Side-chain substitutions in a nanobody against a cold-shock domain

The target is a bacterial cold-shock domain (CSD)-containing protein.

Target sequence: MEHGTVKWFNAEKGYGFITREDGSDVFVHFSAIQGDGYKTLEEGQSVTFDIEESDRGPQAVNVVKD

Starting nanobody, numbered sequentially along its chain: QVQLQESGGGLVQPGGSLRLSCAASGFTIGDSFMYWVRQAPEKGLEWVSTIFGPENFITYKESVKGRFTVSRDNAKNTLYLQMNSLKPEDAAQYYCATDDPDSGPYSYDYRGQGTQVTVSS

Computed backbone of the complex, before any changes:
């Protein structure tokens, strides 16, 4: 489980990037955002999330707005 | 038509450096997710790095952070991978890749023929 800050999110496309504590960025798809209601993030939003690794690269999963 | 052509591979000693190039045509790399991936013998395709958009969102596989640098020259529509401090485990066929616009990010719809990187003493 990691903390990070939303670097950029495009609500129309449904994806964006979160800056991790080490300064690197990780991709986030809107379907990874937890909770009922809207599945969008705002630039500068603090989030808690996990990293899922795959042969296609890392993605943020289980993303919770702080 | 989307076309990708990798070059710049070769034989280097451990600790050495190579710069790979990926000449793209049929689309604008500055507006796209672009990837470097690699495949060693008897292994599947392995993601190495992503670069996206004018904002330069860049990520690396953990094992190459600090050693590899992805970049692009939008005027030449060319993607680069600067590989420093090369290790035997970096030896692979290296490909650049991108997505069909209709498929979304990380779909890997297009890639080139690849360029071989060999690391040996």
């Amino acid at each position: 489980m990691e903390h990070g800050t939303v670097k950029w999110f495009n609500a129309e496309k449904g994806y964006g990037f979160i800056t991790r504590e080490d300064g690197s960025d990780v991709f986030v798809h809107f379907s990874a955002i937890q909770g009922d209601g809207y599945k969008t993030l705002e630039e500068g939003q603090s989030v808690t999330f996990d990293i899922e690794e795959s042969d296609r690269g890392p993605q943020a999963v289980n993303v919770v707005k702080d | 038509q989307v076309q990708l052509q990798e070059s710049g591979g070769g034989l280097v000693q451990p600790g050495g450096s190579l710069r790979l190039s990926c000449a793209a045509s049929g689309f604008t790399i500055g507006d796209s997710f672009m990837y470097w991936v690699r495949q060693a013998p008897e292994k599947g395709l392995e993601w190495v790095s992503t670069i996206f958009g004018p904002e330069n969102f860049i990520t690396y596989k953990e094992s190459v952070k600090g050693r590899f640098t992805v970049s692009r020259d939008n005027a030449k529509n060319t993607l680069y991978l600067q590989m420093n401090s090369l290790k035997p485990e970096d030896a692979a066929q290296y490909y650049c890749a991108t997505d069909d616009p209709d498929s979304g990010p990380y779909s890997y719809d297009y890639r080139g023929q690849g360029t071989q990187v060999t690391v040996s003493s």

All structures and changes in binding described here are computed predictions, and none has been confirmed by measurement.

Is P105V+Y106F predicted to gain or lose affinity relative to the starting nanobody, our first template? It is predicted to lose affinity. Both positions lie in the binder's CDR3 loop, where Pro105 rests against the target's Tyr15 and Phe27, while Tyr106 touches Phe27 and hydrogen bonds through its backbone to target Arg56. The variant has no reliably modelled pose, and the loss cannot be assigned to either substitution. The template stays as it is.

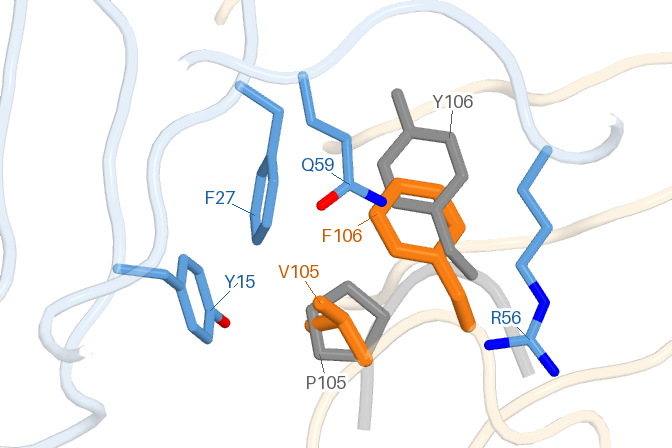
P105V+Y106F, with old side chains in gray, new ones in orange, and target Tyr15, Phe27, Arg56 and Gln59 in blue. Throughout, dashed lines are the polar contacts of just the one model drawn; only those that persist from model to model count as bonds in the text.

A quick check on F33P: gain, loss or wash? A large predicted loss. Phe33, in the binder's CDR1, lies against an aromatic patch formed by the target's Tyr15, Phe17 and Phe27. With proline there, no convincing complex emerges. Proline removes the aromatic ring and restricts the backbone, and either effect could be responsible.

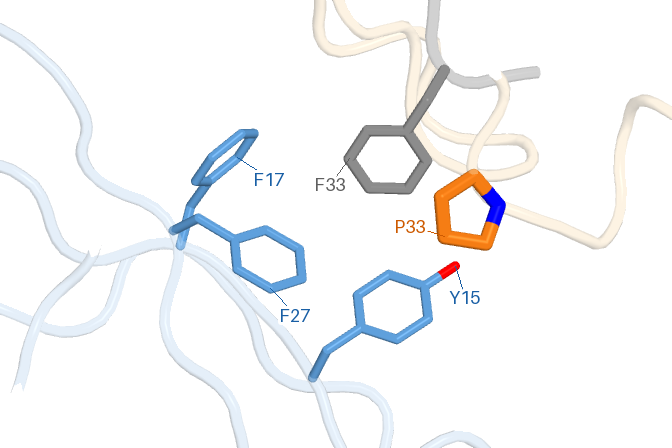
F33P beside the target's Tyr15, Phe17 and Phe27.

Should we expect P105W to boost binding? No, expect a decline. This round changes binder Pro105 alone, and the nanobody can no longer be placed on the target with confidence. Tryptophan often pairs well with aromatic residues, but the space beside target Tyr15 and Phe27 may suit a compact ring, or the loop may depend on proline's stiffness.

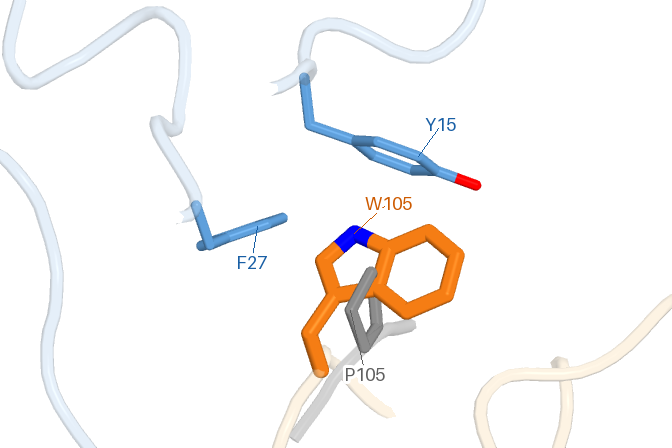
P105W laid onto the template's pose, with target Tyr15 and Phe27.

Is the F33L variant expected to gain or lose affinity? It is expected to lose some. Leucine keeps this binder position hydrophobic, yet the variant's binding pose is uncertain. A branched aliphatic side chain probably covers the target's Tyr15, Phe17 and Phe27 less well than phenylalanine's flat face does.

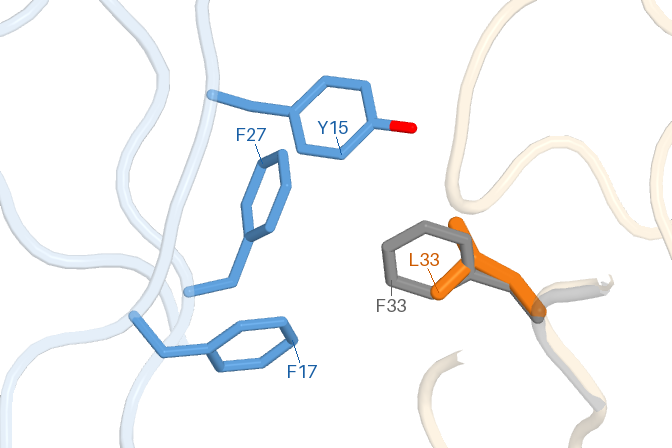
F33L overlaid on the template's pose, next to target Tyr15, Phe17 and Phe27.

Is F33Y a gain, a loss or a wash? A loss is predicted, and a large one. Tyrosine preserves the binder's ring and adds only a hydroxyl, but no dependable pose remains. One plausible reading is that the target's aromatic patch offers the hydroxyl neither room nor a hydrogen-bond partner. The template keeps Phe33.

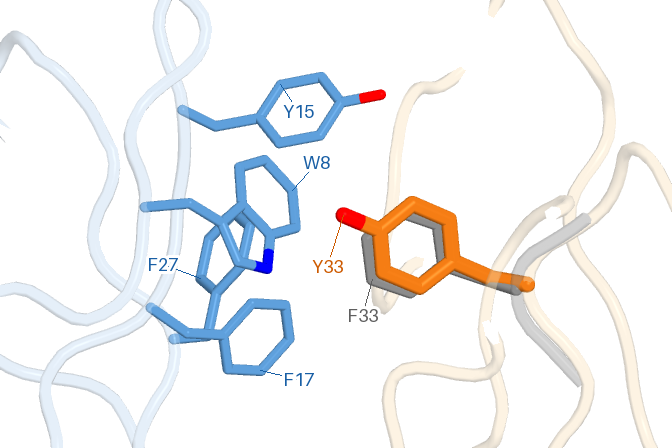
F33Y with the target's Trp8, Tyr15, Phe17 and Phe27.

Should we expect F52I+P105L to strengthen binding? No, expect a steep decline. In the template, CDR2 residue Phe52 leans on target Trp8 and Phe17, while Pro105 meets target Tyr15 and Phe27. Both replacements are hydrophobic, which here is not enough to give a credible modelled complex. With two loops altered together, their shares of the decline are unknown.

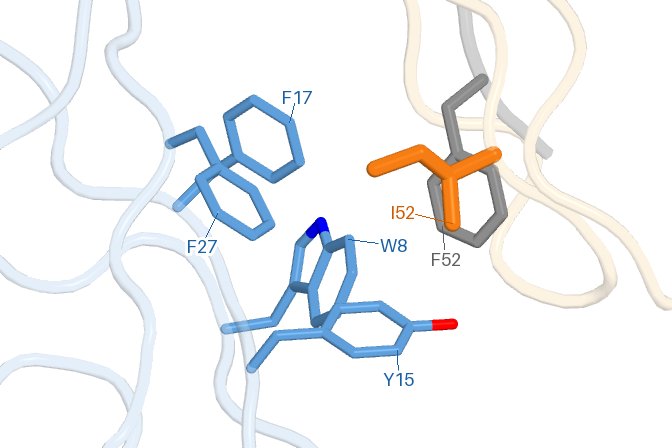
The F52I substitution among target Trp8, Tyr15, Phe17 and Phe27.

Is F57T+P105D predicted to gain or lose affinity? The predicted affinity falls sharply. The binder's Phe57, also in CDR2, contacts target Lys7, Trp8 and Phe17. Threonine shrinks that side chain, while aspartate brings a negative charge to where binder Pro105 meets aromatic rings. The variant's placement is too uncertain to read new contacts, and this round cannot separate the two effects.

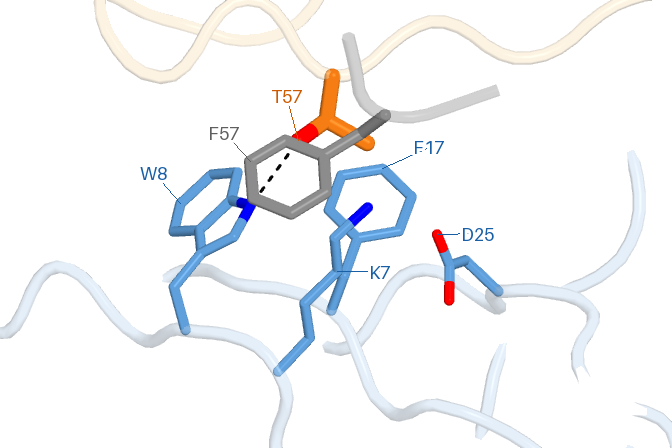
The F57T substitution near target Lys7, Trp8, Phe17 and Asp25.

What about F57R: gain, loss or wash? A heavy predicted loss. Arginine could in principle pair with the target's nearby Asp25, but the variant finds no well-defined pose. A long, positively charged side chain may be poorly suited to a spot bordered by target Lys7 and the rings of Trp8 and Phe17. The starting nanobody is still the template.

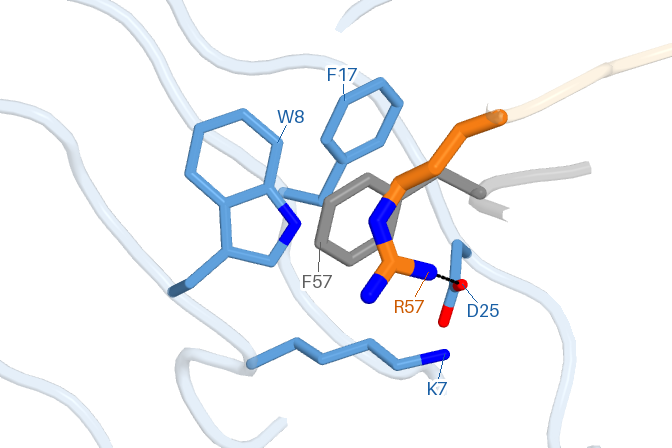
F57R alongside the target's Lys7, Trp8, Phe17 and Asp25.

Should we expect Y108M to boost binding? Yes, a boost is predicted. In the binder's CDR3, Tyr108 lies against target Arg56 and hydrogen bonds to its backbone. Methionine gives up the bond but keeps the packing, and its flexible chain may fit more comfortably along the arginine.

Elsewhere, binder Lys65 loses both a salt bridge to target Asp22 and a close approach to the like-charged target Arg20, so the effect may not be wholly local. The Y108M variant becomes the template.

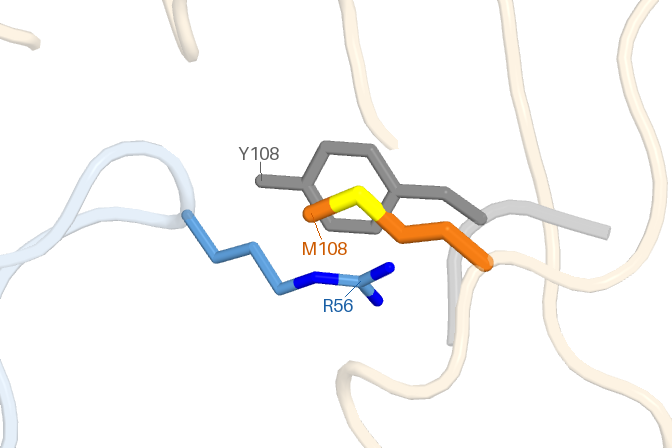
Y108M next to the target's Arg56.

On this template, is F33M expected to gain or lose affinity? It is expected to lose affinity. Binder Met33 still reaches target Phe17 but lacks phenylalanine's contacts with Tyr15 and Phe27. The binder's Tyr106 picks up packing against target Arg56, apparently too little to compensate. This suggests that the ring at position 33 is valuable because it spans the patch.

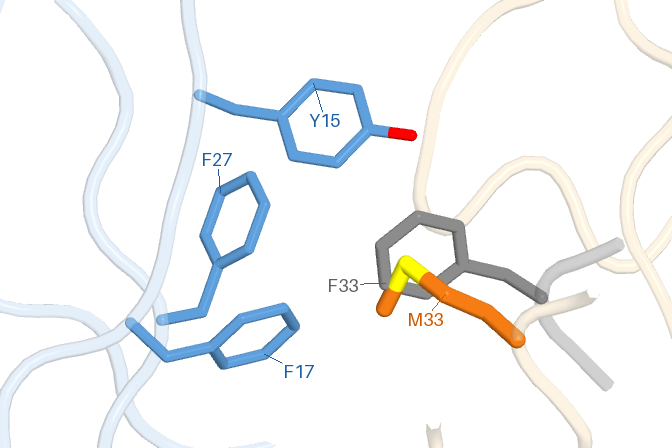
F33M facing target Tyr15, Phe17 and Phe27.

A quick check on M108S: gain, loss or wash? A large loss is predicted. Serine is short and polar, and once it replaces the binder methionine that lies along target Arg56, no trustworthy pose is found. Tyrosine and methionine both fare better, so this position probably needs length and nonpolar surface. Met108 stays.

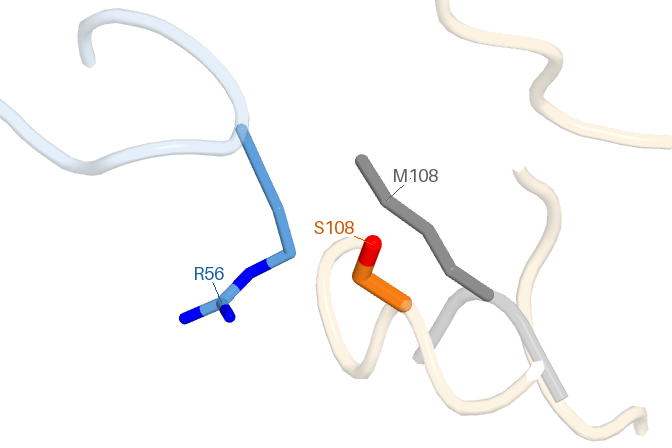
M108S with target Arg56.

Should we expect F57L to improve binding? Yes, expect a large boost. In the current template, binder Phe57 touches target Phe17 and Asp25, and leucine keeps those contacts while also reaching Lys7. Meanwhile, binder Phe52 loses touch with target Phe17, and binder Glu62 comes near the like-charged target Asp22.

The smaller side chain may let CDR2 settle more easily, although these mixed changes do not explain the size of the improvement. F57L joins Y108M in the template.

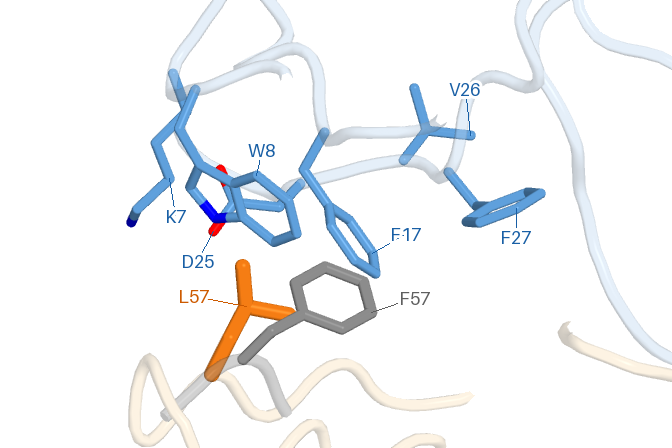
F57L amid the target's Lys7, Trp8, Phe17, Asp25, Val26 and Phe27.

Is T59K+Y106I predicted to gain or lose affinity? It is predicted to lose a great deal. Binder Thr59, in CDR2, sits against target Asp25, where a lysine might form a salt bridge, but the variant cannot be docked convincingly. Lysine may be too long, or isoleucine may disturb the contacts that binder Tyr106 makes with target Phe27 and Arg56. Neither substitution is kept.

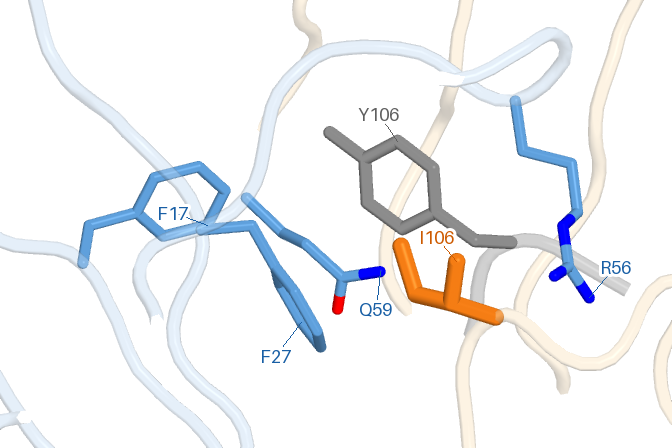
The Y106I substitution beside target Phe17, Phe27, Arg56 and Gln59.

Is F52V+L57T a gain, a loss or a wash? A predicted gain. At binder position 52, valine keeps contact with target Trp8 and trades Tyr15 for Phe17. At position 57, threonine lets go of target Lys7, stays against Phe17 and Asp25, and adds a hydrogen bond to Trp8. Binder Thr59 now touches target Phe17 as well.

Smaller side chains may bring CDR2 closer to the target's rings, though neither substitution can be credited alone. Both enter the template. Threonine at 57 also appears in the poorly ranked F57T+P105D, a reminder that one combination cannot settle a residue's worth.

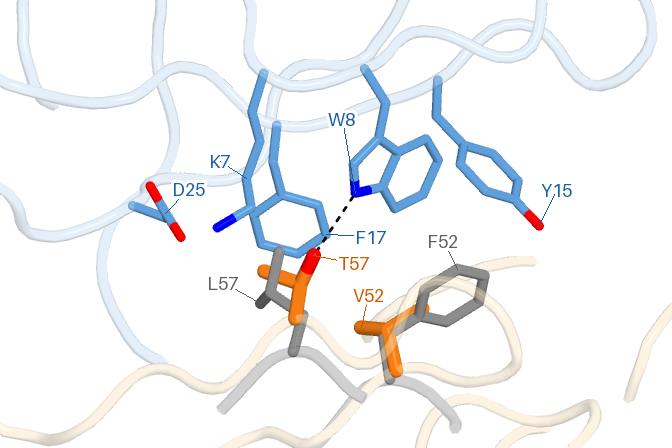
F52V+L57T with target Lys7, Trp8, Tyr15, Phe17 and Asp25.

Should we expect V52I+E55V to boost binding? No, expect a decline. Binder Ile52 touches target Trp8 and Phe17 just as valine does, and its CDR2 neighbor Val55 meets Trp8 just as glutamate does. The contacts therefore leave the result unexplained. The template retains Val52 and Glu55.

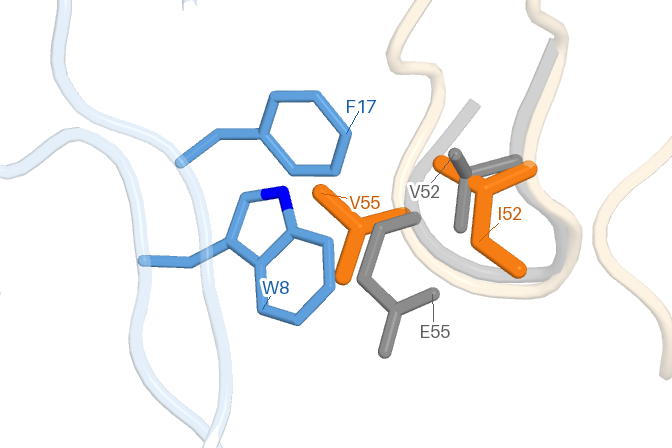
V52I+E55V beside the target's Trp8 and Phe17.

Is Y106M expected to gain or lose affinity? It is expected to lose affinity. Binder Met106 preserves both the packing against target Phe27 and the backbone hydrogen bond to target Arg56, so no missing contact accounts for the drop. An aromatic ring may simply make a better partner for Phe27 than a flexible chain does. Tyr106 stays in the template.

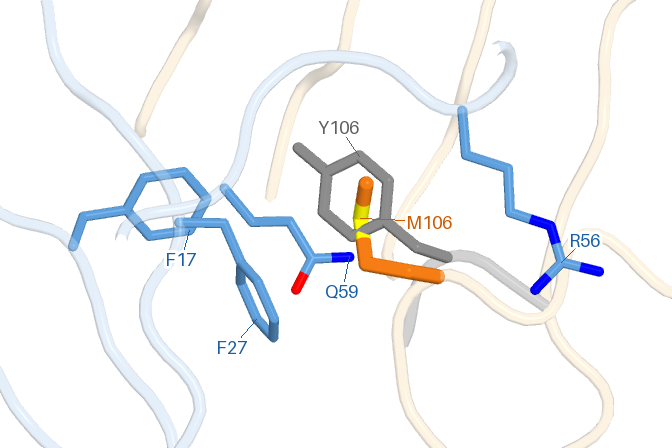
Y106M near target Phe17, Phe27, Arg56 and Gln59.

How about T59H: gain, loss or wash? A large predicted loss. Binder Thr59 nestles against the target's Phe17 and Asp25, whereas histidine leaves both and touches Pro58 instead. The ring is probably too bulky for the space threonine fills, which would also fit the earlier round containing T59K. The template is unchanged.

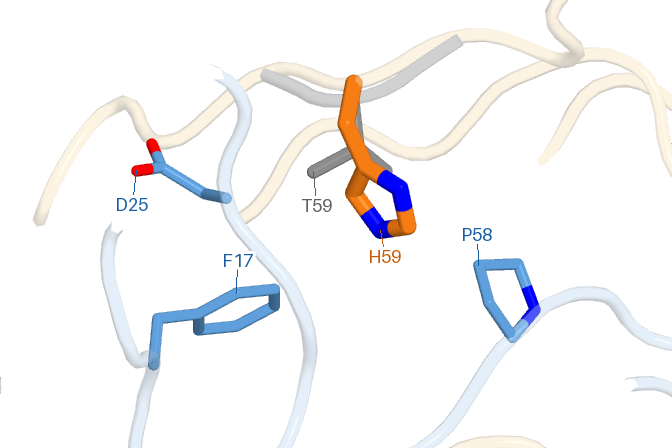
T59H with the target's Phe17, Asp25 and Pro58.

Should we expect E55L+P105D to strengthen binding? No, expect a steep decline. Binder Leu55 keeps the contact with target Trp8, but Asp105 loses proline's hold on target Tyr15 and Phe27 and finds no lasting partner. In the binder's framework, Trp47 exchanges its backbone hydrogen bond with target Asp55 for a bond to the backbone of Arg56. Binder Tyr35 and Tyr106 also gain contacts with target Arg56 and His29, respectively.

These changes suggest a shifted interface. A charge facing the aromatic patch is a plausible cause, although P105D is never tested alone. The pair is set aside.

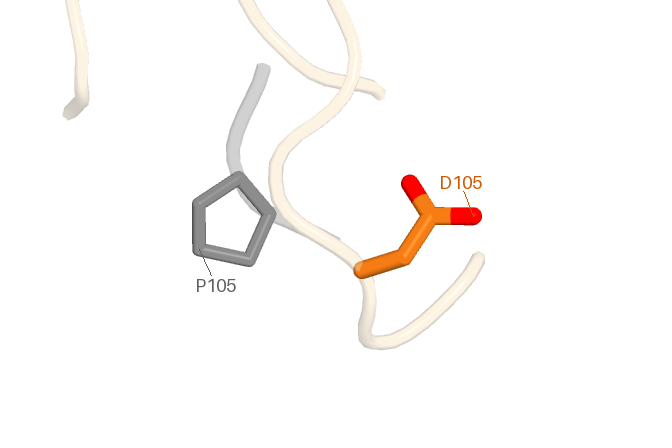
The P105D substitution, with the template laid onto the variant's pose and no target residue close enough to draw.

The best design overall carries F52V+F57T+Y108M relative to the start. It is predicted to bind far better than the starting nanobody, and its interface is modelled with confidence.

Final sequence: QVQLQESGGGLVQPGGSLRLSCAASGFTIGDSFMYWVRQAPEKGLEWVSTIVGPENTITYKESVKGRFTVSRDNAKNTLYLQMNSLKPEDAAQYYCATDDPDSGPYSMDYRGQGTQVTVSS

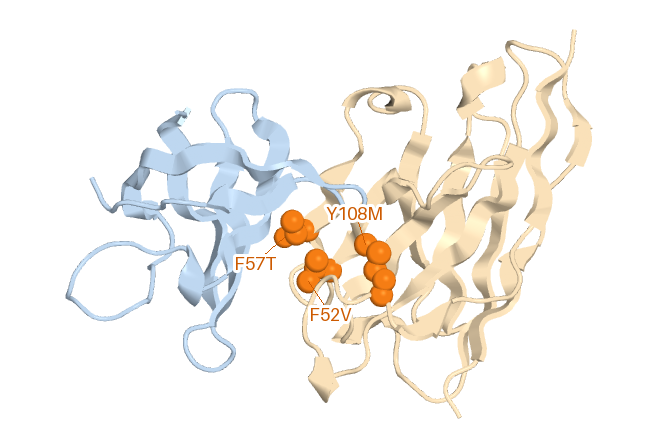
The whole final complex, with the target in pale blue, the binder in pale orange and the side chains that differ from the start as orange spheres.

For this target, the predictions favor a binder that closely covers its exposed aromatic residues. Binder Phe33 spans target Tyr15, Phe17 and Phe27 and outranks proline, leucine, tyrosine and methionine. Pro105 shares that patch, and every variant replacing it fares worse. Near target Phe27 and Arg56, the preferred binder residues are tyrosine at 106 and a long, nonpolar methionine at 108. Framework Trp47 contacts the target from Asp55 to Pro58, though no substitution tests its importance.

In CDR2, facing target Trp8, Phe17 and Asp25, the predictions favor compact side chains: valine at 52 together with a hydrogen-bonding threonine at 57, and threonine at 59. They argue against arginine at binder position 57, histidine at 59, a bulky ring or probably a charge at 105, and a short polar residue at 108.